# Binding an ankyrin repeat protein from Pseudoclavibacter

How does a small protein cover a patch of leucines while also satisfying the charged and polar groups around it? That is the problem at this site on an ankyrin repeat domain-containing protein from Pseudoclavibacter. Burying hydrocarbon is favorable, but stripping water from a charge is costly unless a partner takes its place.

The target: MPNRAHRAEEDSLEAFLADYTPDEATFSLSTGDTPLLRVMLNPDLEARLRIAERLLDDGADASVTLSSGLNALHLLFSNREHDLDGEAALVARLVAGGADANAVSKRHGPPLLAMIDSGMGSLPGVGVVIDAITESTTIDLEVLVNRRGRPRKTLREEIATTDWRIPDVRARLGVPQQA

The starting 72-residue minibinder: EEPEWFREADEMMRRLIAKKGAASVLAALDSDDDDDDELMPEFKAFLSGMPRARRIFYLDMLIQKYKGLRSQ

Computed backbone of the complex, before any changes:
């Protein structure tokens, strides 16, 4: 079944559902391109949440990754605009379904680094999303992250030293700011 | 079927590959320290104009597309 419309990425909820069949939820290319990964890119916050929930209800694989190691959490956290309470529920479902909150992408690090680098980690109330992860798994603060030409740092060190204003992230993870 | 901006990015990628070869372009896209070729700055400027989540997803797809073609 071709993924021709990029429907999950661009549609409103109503447009997506108009021609949707549950078989689309489990469609995958060998590259890892799936409707579940694409819906994380949808700028319409209601469509993002409700389409993702429908795809998961119909059997979408929450653990899917692109060849680079990017998963649904990396992509979701790379957006600037969020419905944090709704997305906390979605994140809990993704993690419970096997999305690896500690997966390291070569170019983008773990999902929490994507959250920081997008500015999502600076949003008031982002702690509910972190809580949704830690309800079912541990965030590995000791994973190594690469920054070009520099000694490797742990995620803990990046969170502690970043110029981003991320007090809610730091508080939830127990990582005080350092200069 | 694909967004218009993705077709533009793919076309720029094809032009870069035609000028410099697939291996050179892919190495530049994977590099941490990318000081630039004239065409690479134009491509990077185009990519920086899109939302970050979309940029990350589609750049990954373009890199994999052209790595796959090179291996065939």

None of these binders has been made or assayed, so every structure and outcome is a computed prediction. Each step puts mutations into the parent, the best design so far.

## The face of helix 4

Q: Is R54Q/I56K/Y58V likely to strengthen binding?

A: No, it probably weakens it greatly, and the binder cannot be placed reliably. In the parent's helix 4, Arg54 forms a salt bridge with target Glu9, Tyr58 hydrogen-bonds to target Glu9 and Arg38, and Ile56 rests against target Leu70 and His108. The mutations remove both partners of Glu9 and put a charge at a nonpolar contact. Either could be costly.

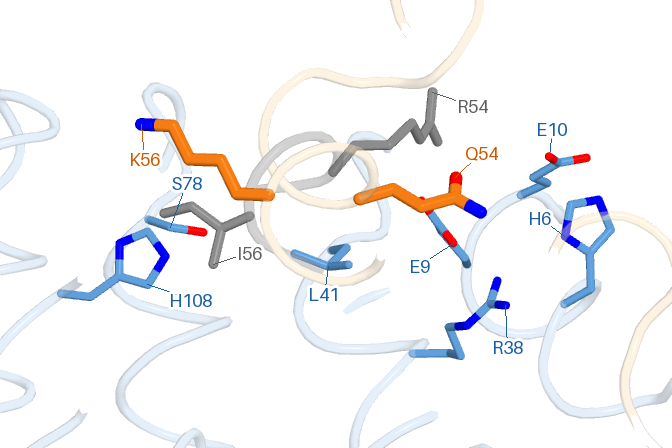
I56K and R54Q near target Glu9, Arg38 and His108, with old side chains gray, new ones orange and target residues blue. Here and below, any dashes link polar atoms that lie close in one sampled model; the discussion ignores those that don't recur across predictions.

Q: Suppose F57N/L59I were introduced. What would happen to binding?

A: It would probably weaken sharply, with no dependable pose. Binder Phe57 nestles among target Arg38, Leu41, Leu66 and Leu75, while binder Leu59 only grazes target Arg107. The likelier culprit is the small, polar asparagine, a poor substitute for a ring among leucines.

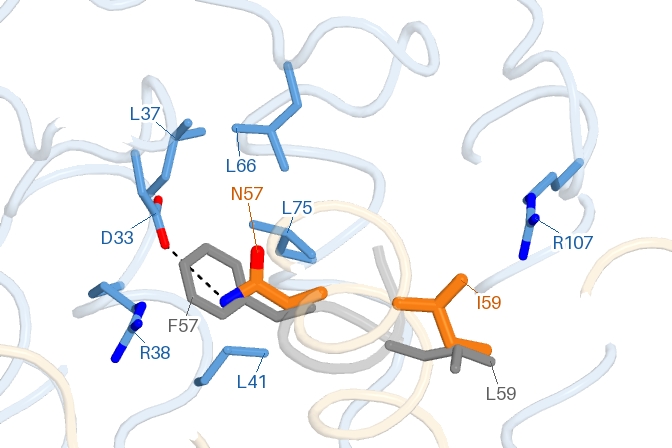
F57N and L59I with target Arg38, Leu41, Leu66, Leu75 and Arg107.

Q: Compared with the parent, does E2I/D33K/F57A have improved binding?

A: No, predicted binding declines steeply, and no clear complex emerges. Binder Glu2 and Asp33 have little or no target contact to lose. Alanine at 57 is nonpolar but would leave the leucine pocket largely empty, which suggests that size matters too.

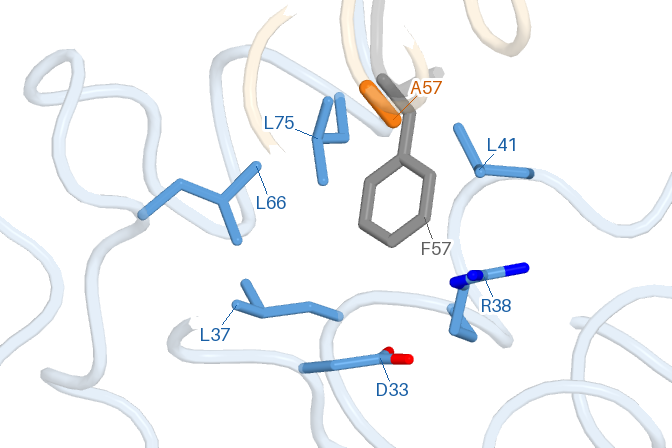
F57A with target Arg38, Leu41, Leu66 and Leu75.

Q: Is E1K/S31T/F57N likely to strengthen binding?

A: No, it probably weakens it severely, leaving the pose uncertain. Binder Glu1 just brushes target His6, and binder Ser31 has no lasting contact. F57N fares as badly with new companions, adding to the case that the lost ring is responsible.

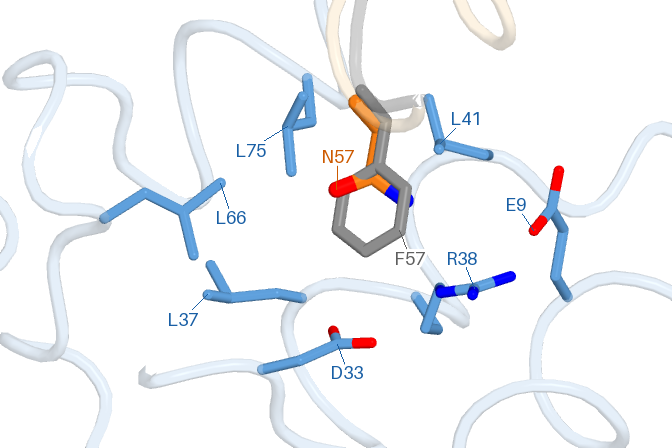
F57N with target Leu37, Arg38, Leu41, Leu66 and Leu75.

Q: What would happen to binding if M12R/A28L/F57Y were introduced?

A: Probably little change at all. Binder positions 12 and 28 stay out of the interface. Tyr57 keeps the ring's contacts and adds a hydrogen bond to target Asp33, while binder Gln64 loses touch with target Ser67. The pocket apparently accepts either ring, and the parent keeps phenylalanine.

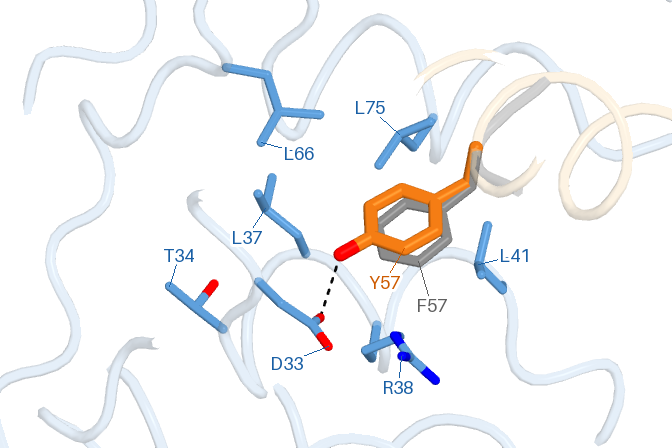
F57Y with target Asp33, Arg38, Leu41, Leu66 and Leu75.

## The N-terminus and the flanks of helix 4

Q: Does the E1D/E2Q/Y58F version bind better than the parent?

A: No, predicted binding is on a par. Phe58 gives up the tyrosine's contacts with target Glu9 and Arg38, and binder Gln2 makes only glancing ones. However, binder Asp1 gains a backbone hydrogen bond to target His6, binder Pro3 meets target Glu10, and binder Phe57 and Met61 reach target Asp33. Gains may offset losses, but the hydroxyl at 58 looks dispensable.

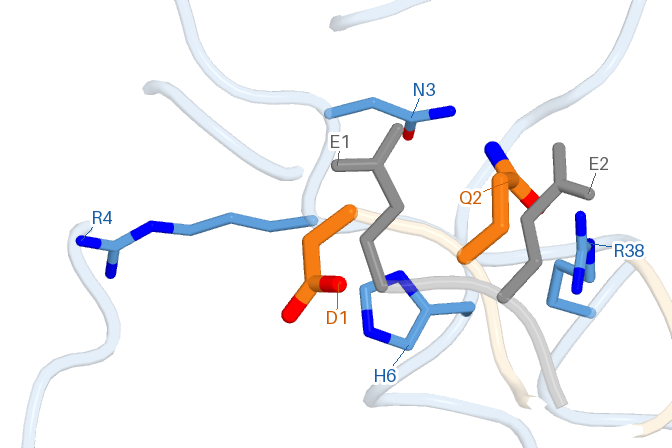
E1D and E2Q with target Asn3, Arg4, His6 and Arg38.

Q: Is I56Y/F57N/M61Y likely to strengthen binding?

A: No, it probably weakens it greatly, and the model finds no convincing placement. The binder again loses its ring at 57, along with Ile56's fit against target Leu70 and His108. Tyrosines at 56 and 61 do not compensate, though F57N obscures their own effects.

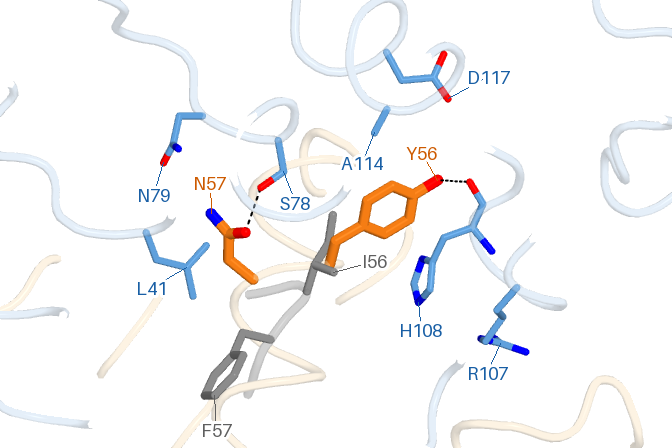
F57N and I56Y with target Leu41, Ser78, Asn79 and His108.

Q: Suppose we introduce D30W/A53D/M61V. What happens to binding?

A: It would probably fall sharply, with no reliable complex. Binder Ala53 sits against target Ser78 and Asn79, whereas binder Asp30 and Met61 only skim the surface. Aspartate at 53 plausibly forces a charge into a tight space, although the other mutations may contribute.

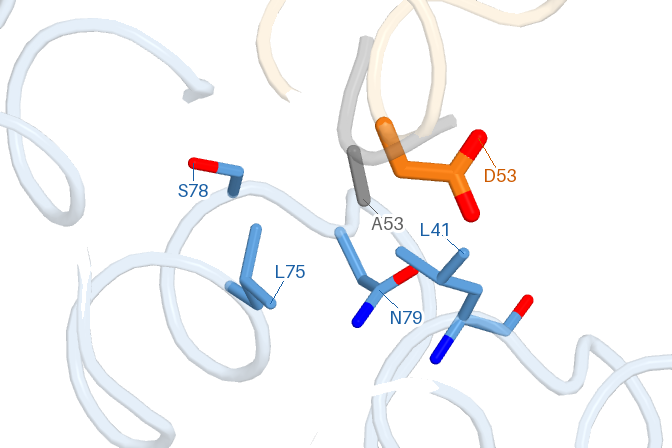
A53D, with the variant laid onto the parent's pose, near target Leu41, Leu75, Ser78 and Asn79.

Q: Does L29D/R52D/R54L improve on the parent's binding?

A: No, predicted binding declines drastically, and the pose is unresolved. Binder Arg52 lies against target Asp117 and Ser118, so aspartate there would face a like charge. Leu54 cannot keep the salt bridge to target Glu9. Binder Leu29 hardly reaches the target, so suspicion falls on losing the arginines.

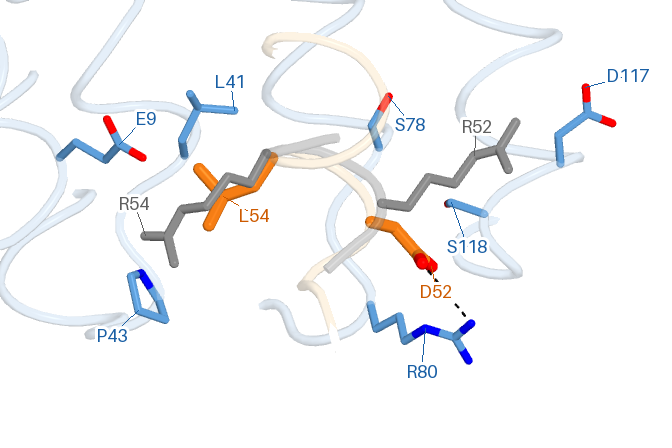
R52D and R54L with target Glu9, Leu41, Asp117 and Ser118.

## Helix 2 and the acidic loop

Q: Is D32G/D33W likely to strengthen binding?

A: Yes, likely, and this variant becomes the parent. Binder Asp32 leans on target Arg148, whereas Gly32 makes a backbone hydrogen bond to it, perhaps because glycine lets the loop turn more freely. Binder position 33 has no steady contact before or after, so any contribution from tryptophan is unexplained.

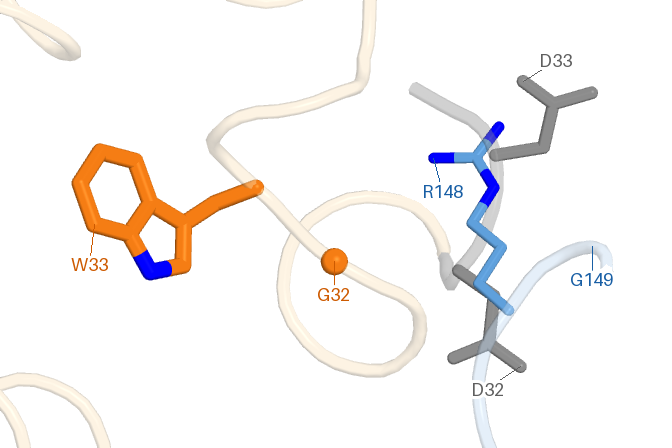
D32G and D33W with target Arg148 and Gly149.

Q: Suppose S31D/Q64E were added. How would binding respond?

A: Probably with little change. Binder Asp31 comes closer to target Arg148 than serine does and gains a backbone hydrogen bond, and binder Glu64 adds a hydrogen bond to target Ser67. Neither is carried forward. Exposed hydrogen bonds may earn little because they replace bonds to water.

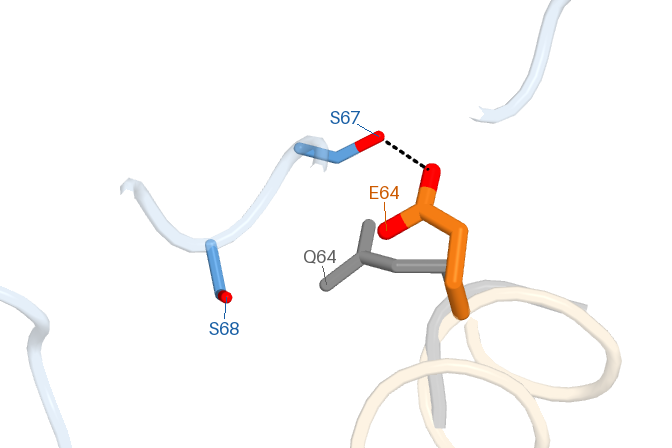
Q64E with target Ser67 and Ser68.

## The middle of helix 4

Q: Relative to the parent, does A53F/M61E bind better?

A: No, predicted binding drops steeply, and no trustworthy pose remains. Phenylalanine may be too large for binder Ala53's place beside target Ser78 and Asn79; crowding would also fit the earlier result with aspartate. Binder Met61 now rests on target Asp33, which glutamate could repel.

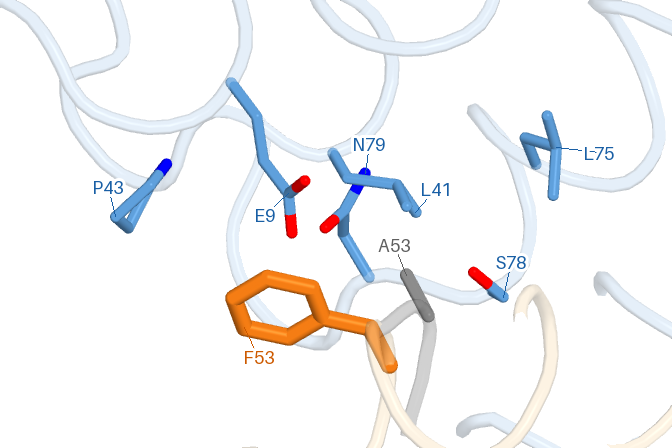
A53F with target Leu41, Leu75, Ser78 and Asn79.

Q: Is I56F/F57I/D60N likely to strengthen binding?

A: No, it probably weakens it greatly, and the binder's position becomes uncertain. Swapping binder residues 56 and 57 keeps their combined bulk, but branched isoleucine may not fill the space of a flat ring. Binder Asp60 hydrogen-bonds to target Ser68 and pairs with target Arg107, and asparagine forfeits that charge. Shape and charge could both matter.

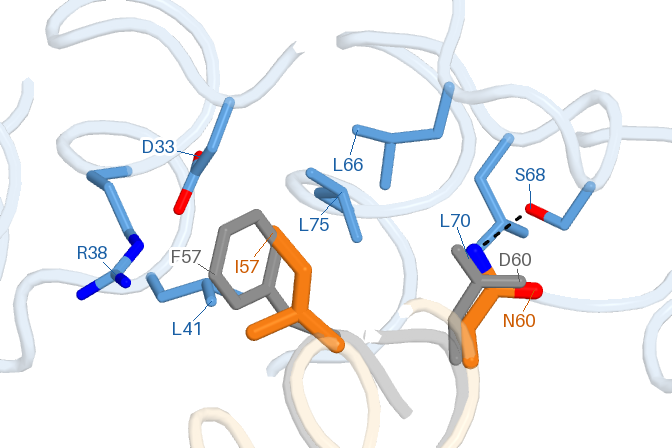
F57I and D60N with target Arg38, Leu41, Leu66, Ser68, Leu70 and Leu75.

## The rim and the C-terminal half of helix 4

Q: What would E1D/D30A/K65Y do to binding?

A: It would probably weaken it. In this parent, binder Asp30 forms a salt bridge with target Arg107, which alanine only brushes. Binder position 1 makes faint contacts either way, and 65 makes no steady ones, so the lost ion pair is the most plausible cause.

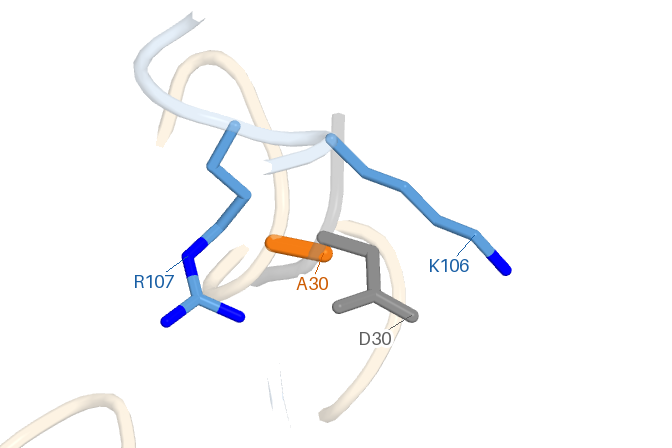
D30A with target Lys106 and Arg107.

Q: Compared with the parent, does E1S/M61I/Q64E have improved binding?

A: Yes, predicted binding improves, and this is the new parent. Binder Ser1 gains a backbone hydrogen bond to target His6. Ile61 keeps methionine's contact with target Asp33 and adds target Leu66, plausibly extending the nonpolar patch, while Glu64 stays against target Ser67. Elsewhere, binder Arg52 gains a salt bridge to target Asp117, and binder Tyr58 lets go of target Arg38. No single mutation can claim the gain.

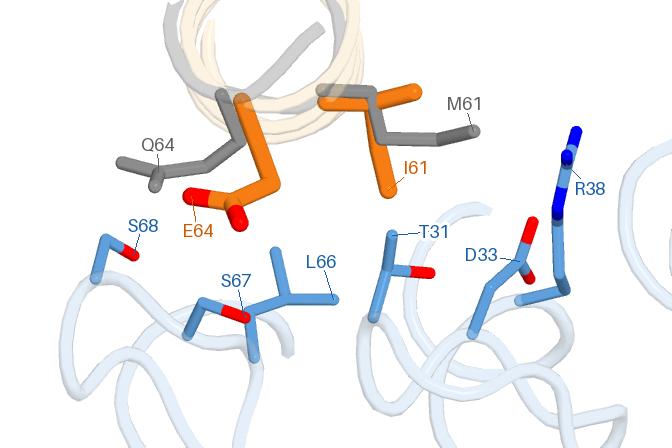
M61I and Q64E with target Thr31, Asp33, Leu66 and Ser67.

Q: Is P3R/Y58R/I61P likely to strengthen binding?

A: No, it probably weakens it greatly, and the pose shifts. Binder Arg58 pairs with target Glu9 but sits near the like charge of target Arg38. Binder Arg3 loses proline's contact with target Glu10. Pro61 loses target Asp33 and Leu66 and, lacking an amide hydrogen, may distort helix 4. Binder Arg52's salt bridge also disappears.

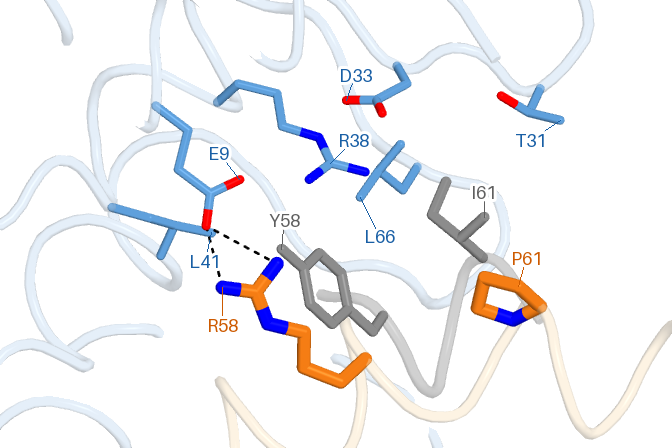
Y58R and I61P with target Glu9, Asp33, Arg38 and Leu66.

Q: Suppose S31D/I61V/E64Q were introduced. What would happen to binding?

A: Probably little change, so the parent stays. Binder Asp31 gains a salt bridge to target Arg148, but the shorter Val61 scarcely reaches target Leu66, and binder Arg52 loses its pairing with target Asp117. These effects may cancel. Binder Gln64 rests on target Ser67 just as glutamate does.

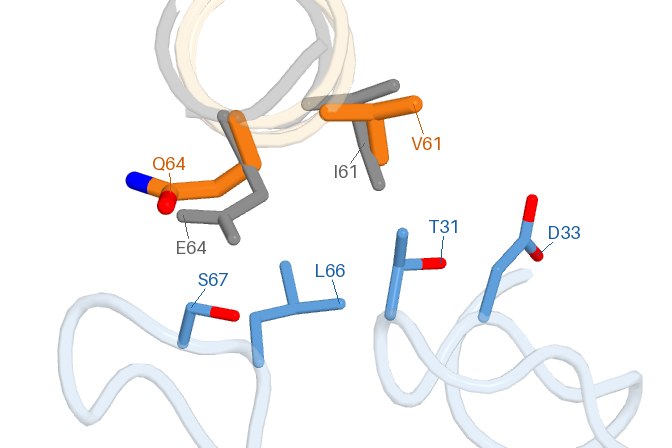
E64Q and I61V with target Thr31, Asp33, Leu66 and Ser67.

Q: Does the S31D/W33E/G68I version bind better than the parent?

A: Yes, predicted binding improves, and the mutations are kept. Binder Ile68 reaches target Ser30 and Thr31, where glycine makes no steady contact, and isoleucine should also suit a helix better. Binder Asp31 now pairs with target Lys106, while binder Glu33, like tryptophan, has no lasting contact. Since S31D appears in two neutral steps, Ile68 is an appealing explanation, but it is never tried alone.

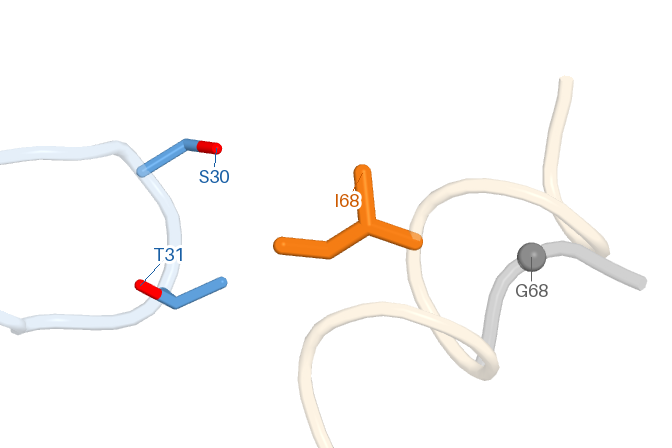
G68I with target Ser30 and Thr31, the old binder laid onto the variant's pose.

## The whole interface

That variant is the best overall, with a confidently modelled interface and far better predicted binding than the start. It carries E1S/S31D/D32G/D33E/M61I/Q64E/G68I.

Its sequence: SEPEWFREADEMMRRLIAKKGAASVLAALDDGEDDDDELMPEFKAFLSGMPRARRIFYLDILIEKYKILRSQ

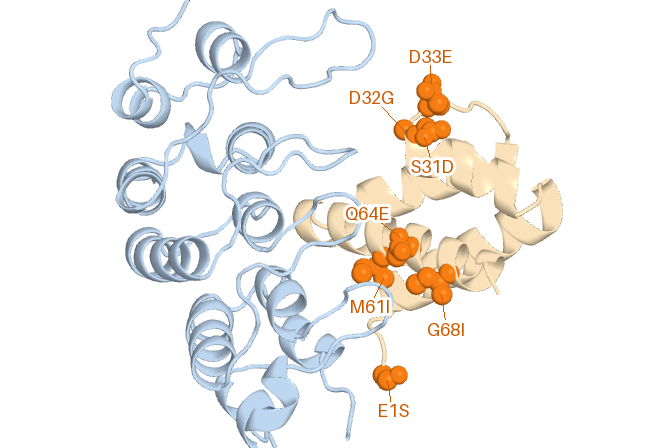
The final complex, with the target pale blue, the binder pale orange and side chains that differ from the start as orange spheres.

What does this target want? The predictions favor an aromatic ring at binder position 57, phenylalanine or tyrosine, among target Leu41, Leu66 and Leu75. Around it they favor a small residue at 53 and isoleucines at 56, 61 and 68, although most of these preferences are inferred from combined mutations.

At the rim, they favor complementary charge. Binder Arg52 meets target Asp117, and binder Arg54 meets target Glu9 and Glu10. Binder Asp30, Asp31 and Asp60 face the basic stretch of target Lys106 and Arg107. Position 58 appears to accept tyrosine or phenylalanine, and 64 either glutamine or glutamate.

The predictions argue against losing the ring at 57, crowding 53, putting proline in helix 4, removing the rim's salt bridges or bringing like charges together. An extra polar contact at the edge does not reliably improve predicted binding.